# Side-chain swaps in a nanobody against an HdeA/HdeB family protein

The surface covered by this nanobody was a largely helical face of an HdeA/HdeB family protein from Rhodobacterales. It presented a greasy patch of methionine, leucine and valine beside acidic side chains, with loops along its edge.

Target sequence: MLRLAVALILSGTPALADAWGDKKCDLYRAAFDDARAMLGSDGISDSFTDGNARFIASGCTEQIRICPQSAKELELADMLTVMTMSEGMASTFVPFGCL

Starting nanobody (VHH), numbered sequentially rather than by an antibody scheme: EVQLLESGGGEVQPGGSLRLSCAASGFTLSDYAMSWYRQAPGKQREWVSVIFRDGKIYYAESVKGRFTISRDNAKNTLYLQMSSLRAEDTAVYYCARVVQGYGPGAGLSWGQGTLVTVKP

Backbone model:
Amino acid sequence: MLRLAVALILSGTPALADAWGDKKCDLYRAAFDDARAMLGSDGISDSFTDGNARFIASGCTEQIRICPQSAKELELADMLTVMTMSEGMASTFVPFGCL
Amino acid sequence: EVQLLESGGGEVQPGGSLRLSCAASGFTLSDYAMSWYRQAPGKQREWVSVIFRDGKIYYAESVKGRFTISRDNAKNTLYLQMSSLRAEDTAVYYCARVVQGYGPGAGLSWGQGTLVTVKP
Repeated sequence: MLRLAVALILSGTPALADAWGDKKCDLYRAAFDDARAMLGSDGISDSFTDGNARFIASGCTEQIRICPQSAKELELADMLTVMTMSEGMASTFVPFGCL
Repeated sequence: EVQLLESGGGEVQPGGSLRLSCAASGFTLSDYAMSWYRQAPGKQREWVSVIFRDGKIYYAESVKGRFTISRDNAKNTLYLQMSSLRAEDTAVYYCARVVQGYGPGAGLSWGQGTLVTVKP
């Protein structure tokens, strides 16, 4: 009785119930790969690439802000915004922003 | 106030052409990446083309070679010239401004759209 209640609580995973969040992150990952292929990678820092990889690995939920610093990084951030934005996505979904 | 006003939609036969316009107000168009999107009935909104601040242009594969994005900075107006139109191009077309950063203006801003119908 108490064991079943504890098991249900421990197995309750809000991340699994957020199917739309998982779909958005799949779309972001695909867009990141496609945008890099389209725009090329010259002028993209390891920090920008690693920041995006970390964001994706977190299920696109980690609150890191990746500040584009080169012209190519700004274009990639803009392209990712273009490619991933759809009706209903919040303006805060993409991880880009500077202090 | 930022506004984007699309116009130029209408009915056209397959193989026909249309030119869409997007009059921008409240900001300088060349300070931002600008994009065209479309949404067909029952489908998700999809990007069509983008023009970056420095004038570099990209197209979705489905429209490459048929559509041309351009801007007239003196008129603060974005254009989409569409040619060789097909039935699958039927959609509401939206002009969008891309904004990076935090807060309520970040992401995309777009207008009310203009309907393009390609009749069989």

Nothing was measured in a lab: the structures were predicted, and each effect was judged from the computed interface.

At the start, the binder's framework residues Tyr37 and Trp47, along with Val50, Phe52 and Tyr58 of its second binding loop (CDR2), covered the target's Met38, Leu39, Met79, Val82 and Met83. Binder Arg53 and Lys56 formed salt bridges with target Asp78 and Glu75, respectively, while Gln100 in CDR3 hydrogen-bonded to target Ala77, Asp78 and Thr81. Each variant was made by swapping binder residues in the parent, meaning the best design up to that point.

Variant 1. Asp54Asn, in CDR2, was strongly disfavored by the calculation. Asp54 had sat close to the target's Glu75, so a neutral side chain of similar shape might have relieved repulsion. Instead, the nanobody could no longer be placed reliably on the target. The contacts did not explain why, and the starting design remained the parent.

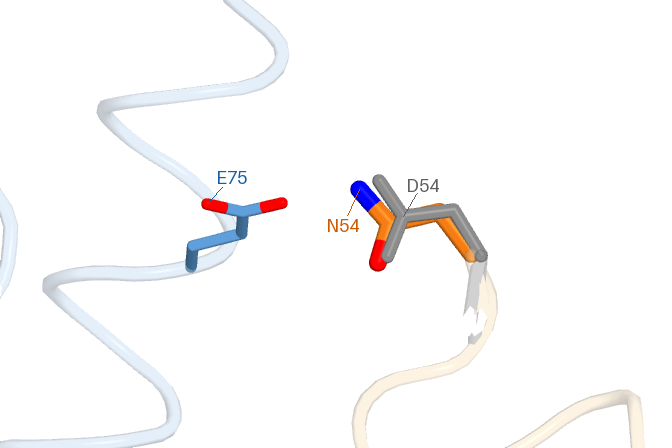
Asp54Asn on the parent's pose near target Glu75, with the old side chain gray, the new one orange and the target blue. Each close-up shows one of several predicted models, with close polar atoms joined by dashes; some don't hold up in repeat predictions, and the text doesn't count them.

Variant 2. Phe52Trp and Tyr58Val, both in CDR2, were predicted to diminish binding sharply. Phe52 had rested against target Leu39, Glu75, Asp78 and Met79, and Tyr58 against target Met38 and Leu39. No dependable complex emerged. Enlarging one ring while removing the other may have spoiled the fit to the greasy patch, though neither swap could be blamed alone.

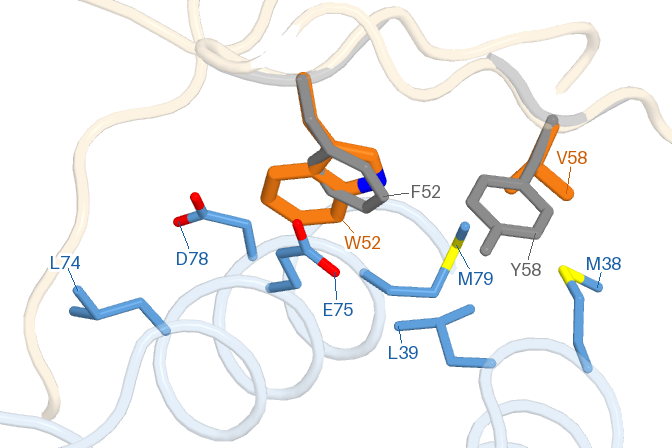
Phe52Trp and Tyr58Val on the parent's pose, with target Met38, Leu39, Glu75 and Met79.

Variant 3. Gly107Leu, in CDR3, was predicted to boost binding. Like the glycine, the leucine only grazed target Ser91, and the gains came from its neighbors. Binder Gly105 formed a backbone-to-backbone hydrogen bond with target Phe96, while binder Ala106 did likewise with target Ser91 and settled against target Thr81. Leucine allows fewer backbone shapes than glycine, so it may have steadied the loop in a useful conformation. This variant became the parent.

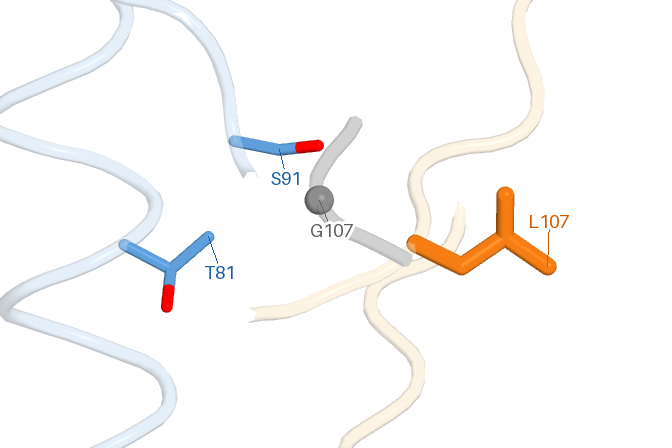
Gly107Leu with target Thr81 and Ser91.

Variant 4. Gly103Asn and Ala106Ser, both in CDR3, were heavily disfavored. Position 103 traded faint contact with target Phe96 and Gly97 for equally faint contact with Arg65 and Cys98. Ser106 still lay against target Thr81 and kept some hydrogen bonding to target Ser91, but the bond joining the backbones disappeared. That loss may have mattered, although the swaps were not separated.

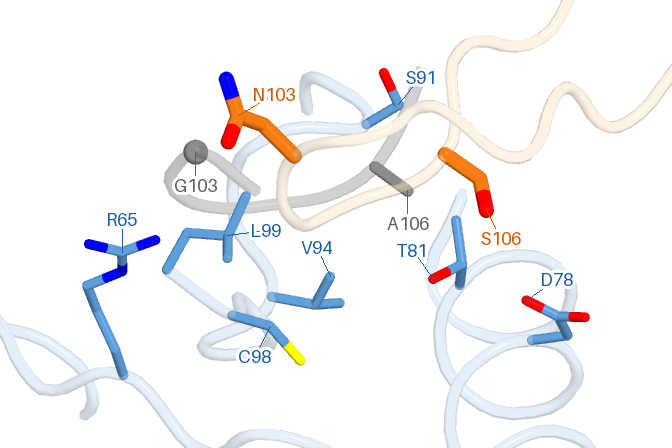
Gly103Asn and Ala106Ser with target Arg65, Thr81, Ser91 and Cys98.

Variant 5. For Ala33Tyr in CDR1 with Tyr102Trp in CDR3, the prediction was greatly diminished binding. Both new side chains hydrogen-bonded to target Asp78, and the tryptophan pressed against target residues including Pro68, Ala77 and Phe96, whereas Tyr102 had made only glancing contacts. However, the pose shifted, and binder Tyr37 and Phe52 lost their packing against target Val82 and Leu39, respectively. The larger rings apparently won local contacts at the expense of the hydrophobic core.

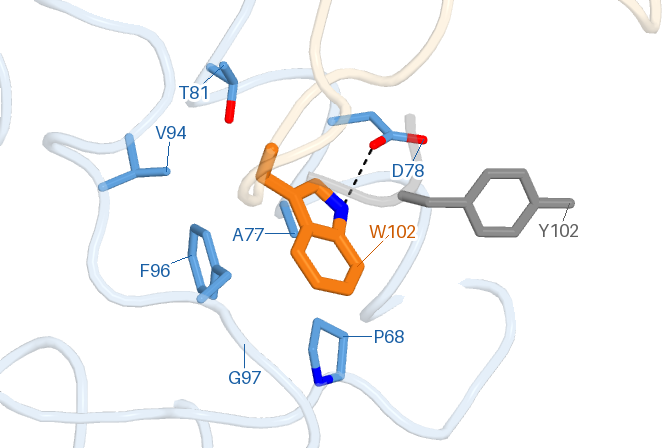
Tyr102Trp, with the parent laid onto the new pose, near target Pro68, Ala77, Asp78 and Phe96.

Variant 6. Phe52Asn in CDR2 and Ala106Leu in CDR3 were strongly disfavored by the calculation. The parent's Phe52 had covered target Leu39, Glu75 and Met79, and its Ala106 had nestled by target Thr81 and Ser91. The variant had no trustworthy pose. A small amide is a poor substitute for a nonpolar ring, and leucine may have crowded the alanine's site, so either could have been responsible.

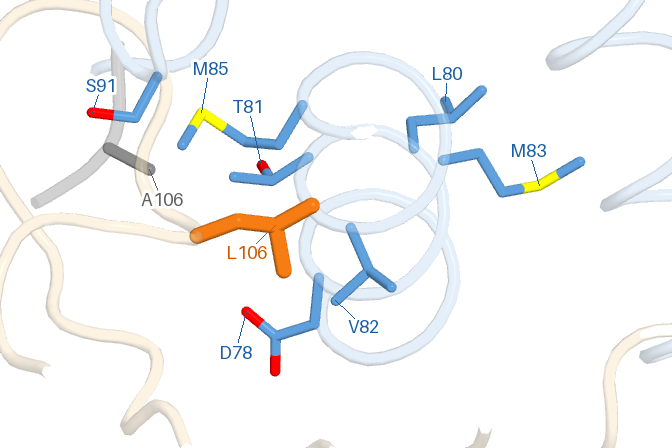
Ala106Leu on the parent's pose, with target Thr81, Val82, Met85 and Ser91.

Variant 7. The CDR2 pair Phe52Lys and Tyr58Phe was predicted to diminish binding severely. The nanobody's placement became too uncertain to read new contacts. Phenylalanine preserved the ring that had met target Met38 and Leu39, making the lysine the likelier culprit, even with target Glu75 nearby as a possible charge partner. A role for the lost tyrosine hydroxyl could not be excluded.

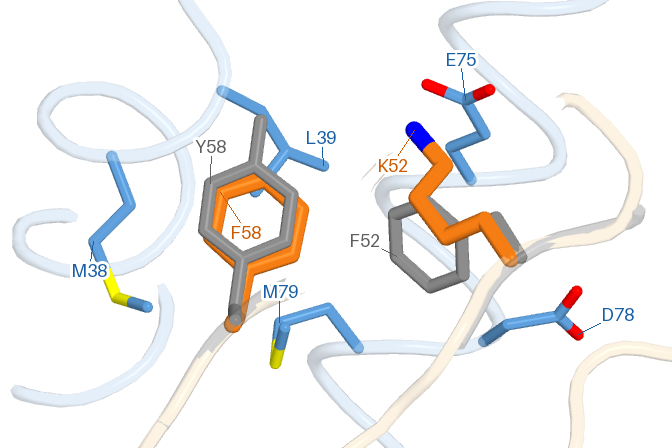
Phe52Lys and Tyr58Phe on the parent's pose, with target Met38, Leu39, Glu75 and Met79.

Variant 8. Ala106Gln, alone in CDR3, was disfavored. The alanine's packing against target Thr81 and hydrogen bonding to target Ser91 gave way to a light touch on Ser91. Binder Tyr102 picked up target Pro68, Phe96 and Gly97, but binder Ala33, Phe52 and Gln100 all lost some packing. This suggested that position 106 needed a small side chain to let its backbone approach the target.

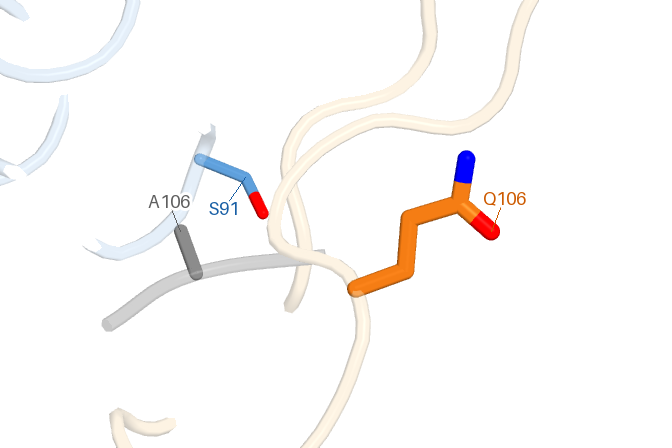
Ala106Gln near target Ser91, with the parent laid onto the new pose.

Variant 9. Gly105Gln, in CDR3, was predicted to diminish binding greatly. The glycine's backbone had hydrogen-bonded to the backbone of target Val94 and Phe96, whereas the glutamine found no lasting contact. Binder Val98 gained packing against target Val82, but binder Ala33 and Phe52 slipped off target Asp78 and Leu39. Glycine's small size or unusual backbone freedom probably allowed the chains to pair here.

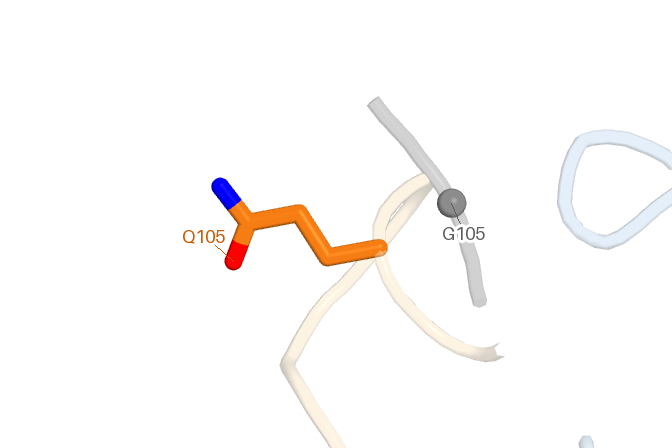
Gly105Gln, with the parent laid onto the new pose and no target residue close enough to draw.

Variant 10. Arg53Phe in CDR2, combined with Gly103Leu in CDR3, was heavily disfavored. In this parent Arg53 only brushed target Leu74, and the phenylalanine held no steady contact, while Leu103 merely skimmed target Phe96, much as the glycine had. The nanobody moved, bringing its Gln44 against target Trp20 and breaking the hydrogen bond from its Trp47 to target Ser86. Neither greasy side chain seemed to find a surface to bury itself against.

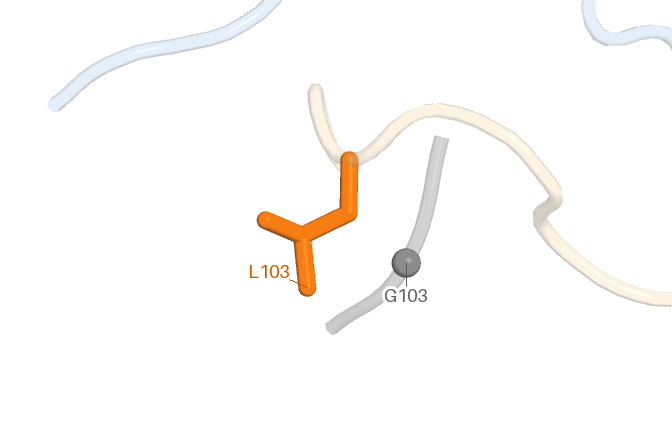
Gly103Leu, with the parent laid onto the new pose and no target residue within drawing range.

Variant 11. With Val50Tyr in CDR2 and Gln100Leu in CDR3, predicted binding diminished steeply. Val50 had touched target Met79, and Gln100 had hydrogen-bonded to the target's Ala77 backbone, Asp78 and Thr81. No credible arrangement of the complex remained. A leucine side chain cannot make those bonds, and tyrosine may have been too large for the valine's place, but their shares of the loss were unknown.

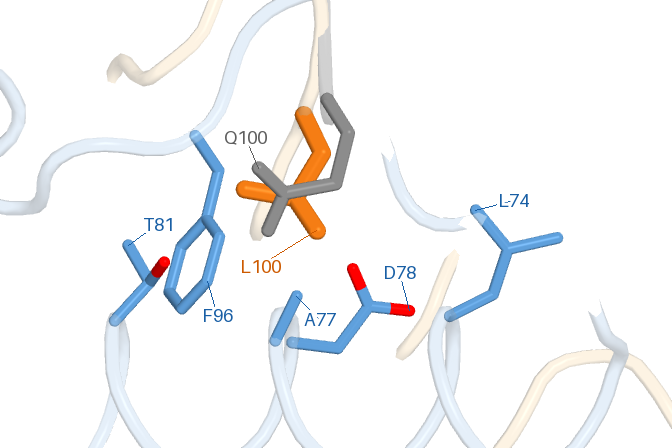
Gln100Leu with target Leu74, Ala77, Asp78, Thr81 and Phe96.

Variant 12. Phe52Lys in CDR2 and Ala106Leu in CDR3 were strongly disfavored together. As when each had appeared with another partner, the pose was unreliable. Losing the ring over target Leu39 and Met79 and adding bulk beside target Thr81 were both plausible causes, yet neither swap had been tried alone.

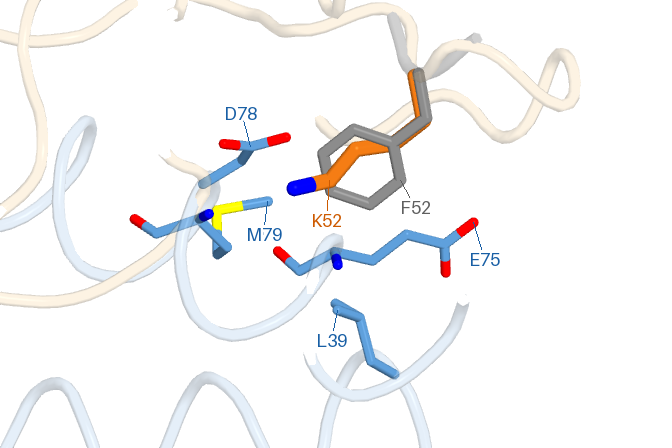
Phe52Lys on the parent's pose, with target Leu39, Glu75, Asp78 and Met79.

Variant 13. Ala33Lys, in CDR1, was predicted to diminish binding. The lysine kept the alanine's contact with target Asp78 and added a salt bridge to it. Yet the pose shifted, and despite new contacts from binder Tyr58 and Tyr102, binder Tyr37 lost its packing against target Val82, as did binder Phe52 against target Leu39 and Glu75. Together with variant 5, this suggested that a large residue at position 33 displaced the nanobody even when its chemistry complemented the target.

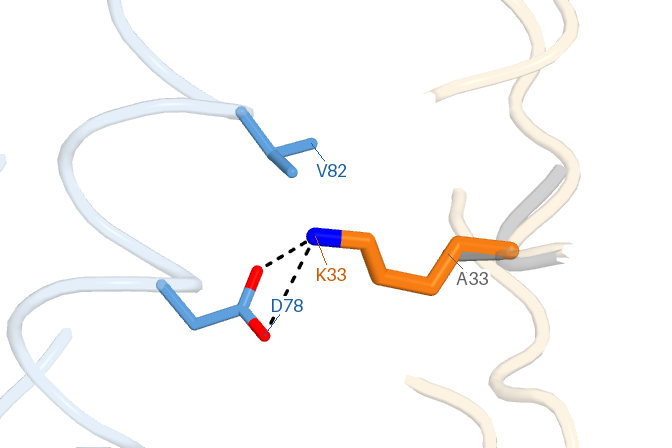
Ala33Lys near target Asp78 and Val82, with the parent laid onto the new pose.

Variant 14. Ser35Ile in CDR1 and Gly103Gln in CDR3 were sharply disfavored by the calculation. Isoleucine leaned on target Val82, which the serine had scarcely reached, while Gln103 made no stable contact. Meanwhile binder Tyr37 lost packing against target Val82 and Met85, and binder Val50 came away from target Met79. The isoleucine may have competed with its neighbors for space, though the glutamine could also have contributed.

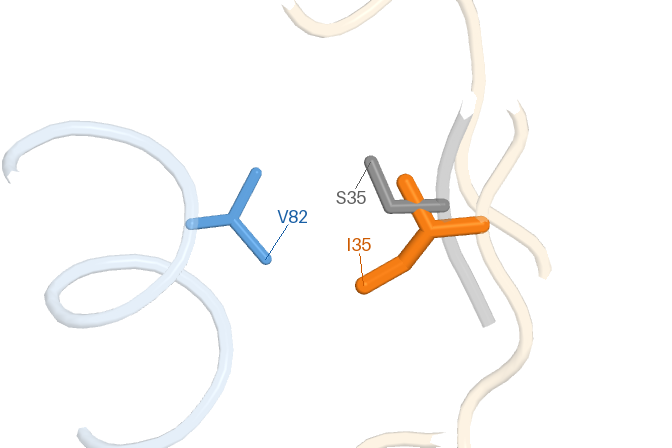
Ser35Ile with target Val82.

Variant 15. Asp54Ile, in CDR2, was predicted to diminish binding by a wide margin. Removing the negative charge near target Glu75 again left the nanobody without a convincing pose. Since polar and nonpolar replacements fared alike, the aspartate may have had a role its target contacts did not reveal, perhaps in shaping CDR2.

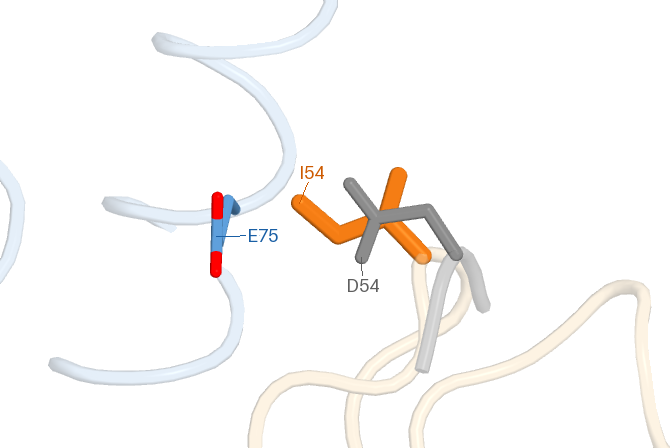
Asp54Ile with target Glu75.

Variant 16. Gly103Ser and Pro104Arg, adjacent in CDR3, were favored by the calculation. Both old residues had only skirted the target's loops. Now Ser103 made a backbone hydrogen bond with target Arg65, and Arg104 hydrogen-bonded to the backbone of target Ile64 while lying against target Pro95. Binder Gln100 and Ala106 gained packing against target Phe96 and Ser91, respectively, and binder Lys56 no longer sat near the like-charged target Lys72. Arginine's long stem and polar tip plausibly suited this mixed surface, but the credit belonged to the pair. Both swaps joined Gly107Leu in the new parent.

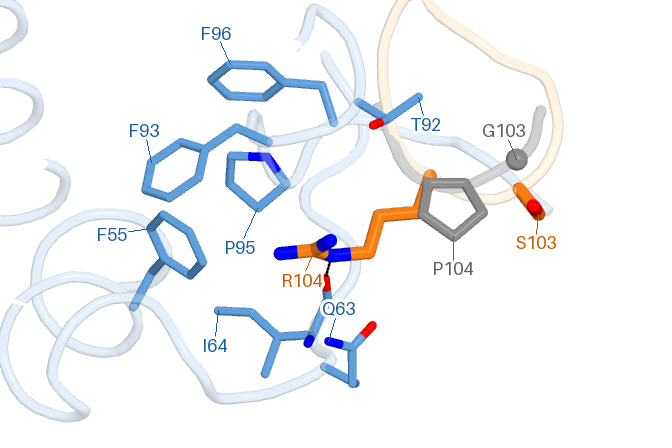
Gly103Ser and Pro104Arg with target Gln63, Ile64, Pro95 and Phe96.

Variant 17. Arg53Gly in CDR2 and Arg104Asn in CDR3 were predicted to diminish binding greatly against this new parent. Position 53 gave up only a marginal contact with target Leu74. The shorter Asn104 lost the arginine's hold on target Ile64 and Pro95, and binder Tyr102 and Ala106 lost packing against target Leu99 and Ser91. The contacts pointed toward position 104, although a glycine might also have loosened CDR2.

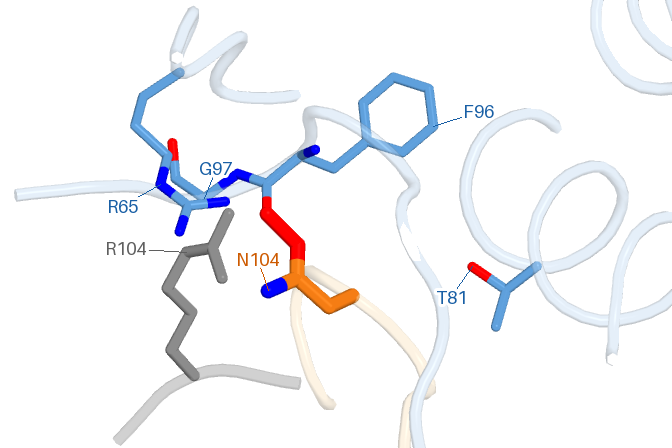
Arg104Asn near target Arg65, Thr81, Phe96 and Gly97, with the parent laid onto the new pose.

Variant 18. Tyr102Phe and Gly105Leu, both in CDR3, were heavily disfavored. In the parent, Tyr102 had made backbone-to-backbone hydrogen bonds with target Cys98 and Leu99, as had Gly105 with target Phe96. These vanished, leaving Phe102 resting on Cys98 and Leu105 hardly reaching Phe96. Because Gly105Gln alone had also broken backbone pairing, the loss of glycine was the more probable cause.

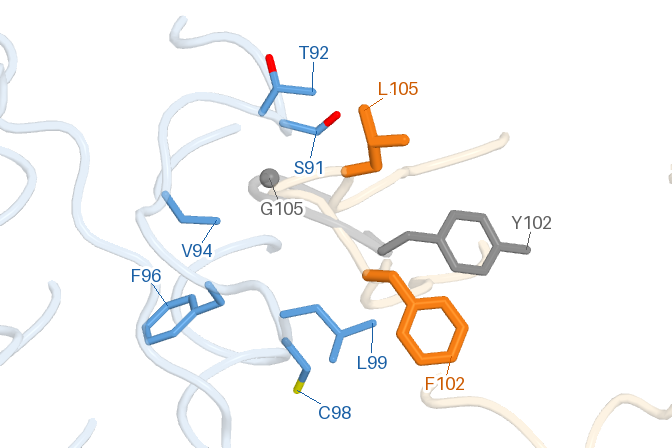
Tyr102Phe and Gly105Leu with target Val94, Phe96, Cys98 and Leu99.

Variant 19. For the CDR3 swaps Tyr102Arg and Arg104Pro, the calculation predicted severely diminished binding. Arg102 lay against target Leu74 and Cys98 without the tyrosine's backbone bonds, and the restored proline lacked the arginine's contacts with target Ile64 and Pro95. The pose changed, drawing binder Phe52 off target Leu39 and Glu75. Together the swaps seemed to release CDR3's grip on the target's loops.

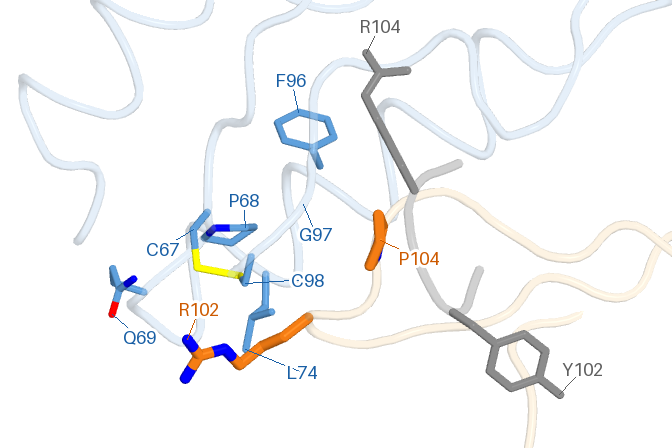
Tyr102Arg and Arg104Pro near target Pro68, Leu74, Phe96 and Cys98, with the parent laid onto the new pose.

The best design overall was variant 16, which carried Gly103Ser, Pro104Arg and Gly107Leu. Together, these CDR3 swaps were predicted to boost binding greatly over the starting nanobody, and the interface was modelled with confidence.

Final sequence: EVQLLESGGGEVQPGGSLRLSCAASGFTLSDYAMSWYRQAPGKQREWVSVIFRDGKIYYAESVKGRFTISRDNAKNTLYLQMSSLRAEDTAVYYCARVVQGYSRGALLSWGQGTLVTVKP

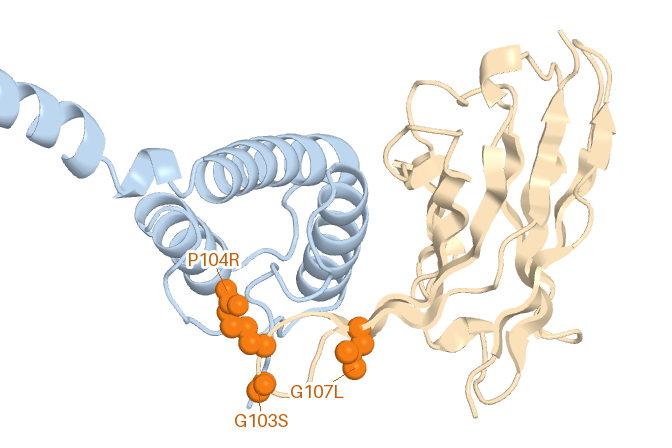
The whole final complex, with the target pale blue, the binder pale orange and the side chains that differ from the start as orange spheres.

On the target's helices, the predictions favored a binder that kept aromatic and nonpolar side chains (Tyr37, Trp47, Val50, Phe52, Tyr58, Leu108 and Trp110) over target Met38, Leu39, Met79, Val82, Met83 and Met85. Beside that patch, the favored design retained Gln100 as a hydrogen-bonding partner for target Ala77, Asp78 and Thr81, and Lys56 as a countercharge to target Glu75. The calculation also preferred a small alanine at binder position 33 and, for unclear reasons, aspartate at 54.

Along the target's loops, the predictions favored a CDR3 that paired backbone with backbone, through Tyr102, a glycine at 105 and a compact alanine at 106. Leucine at 107 appeared to support that pairing, and serine at 103 with arginine at 104 extended the hydrogen bonding to target Ile64 and Arg65. They argued against enlarging binder positions 33, 105 or 106, against replacing Asp54 and, on the evidence of paired swaps only, against giving up Phe52, Gln100 or Arg104. Even a new salt bridge or a well-packed ring was disfavored when it came with a loss of the binder's existing packing on the hydrophobic patch.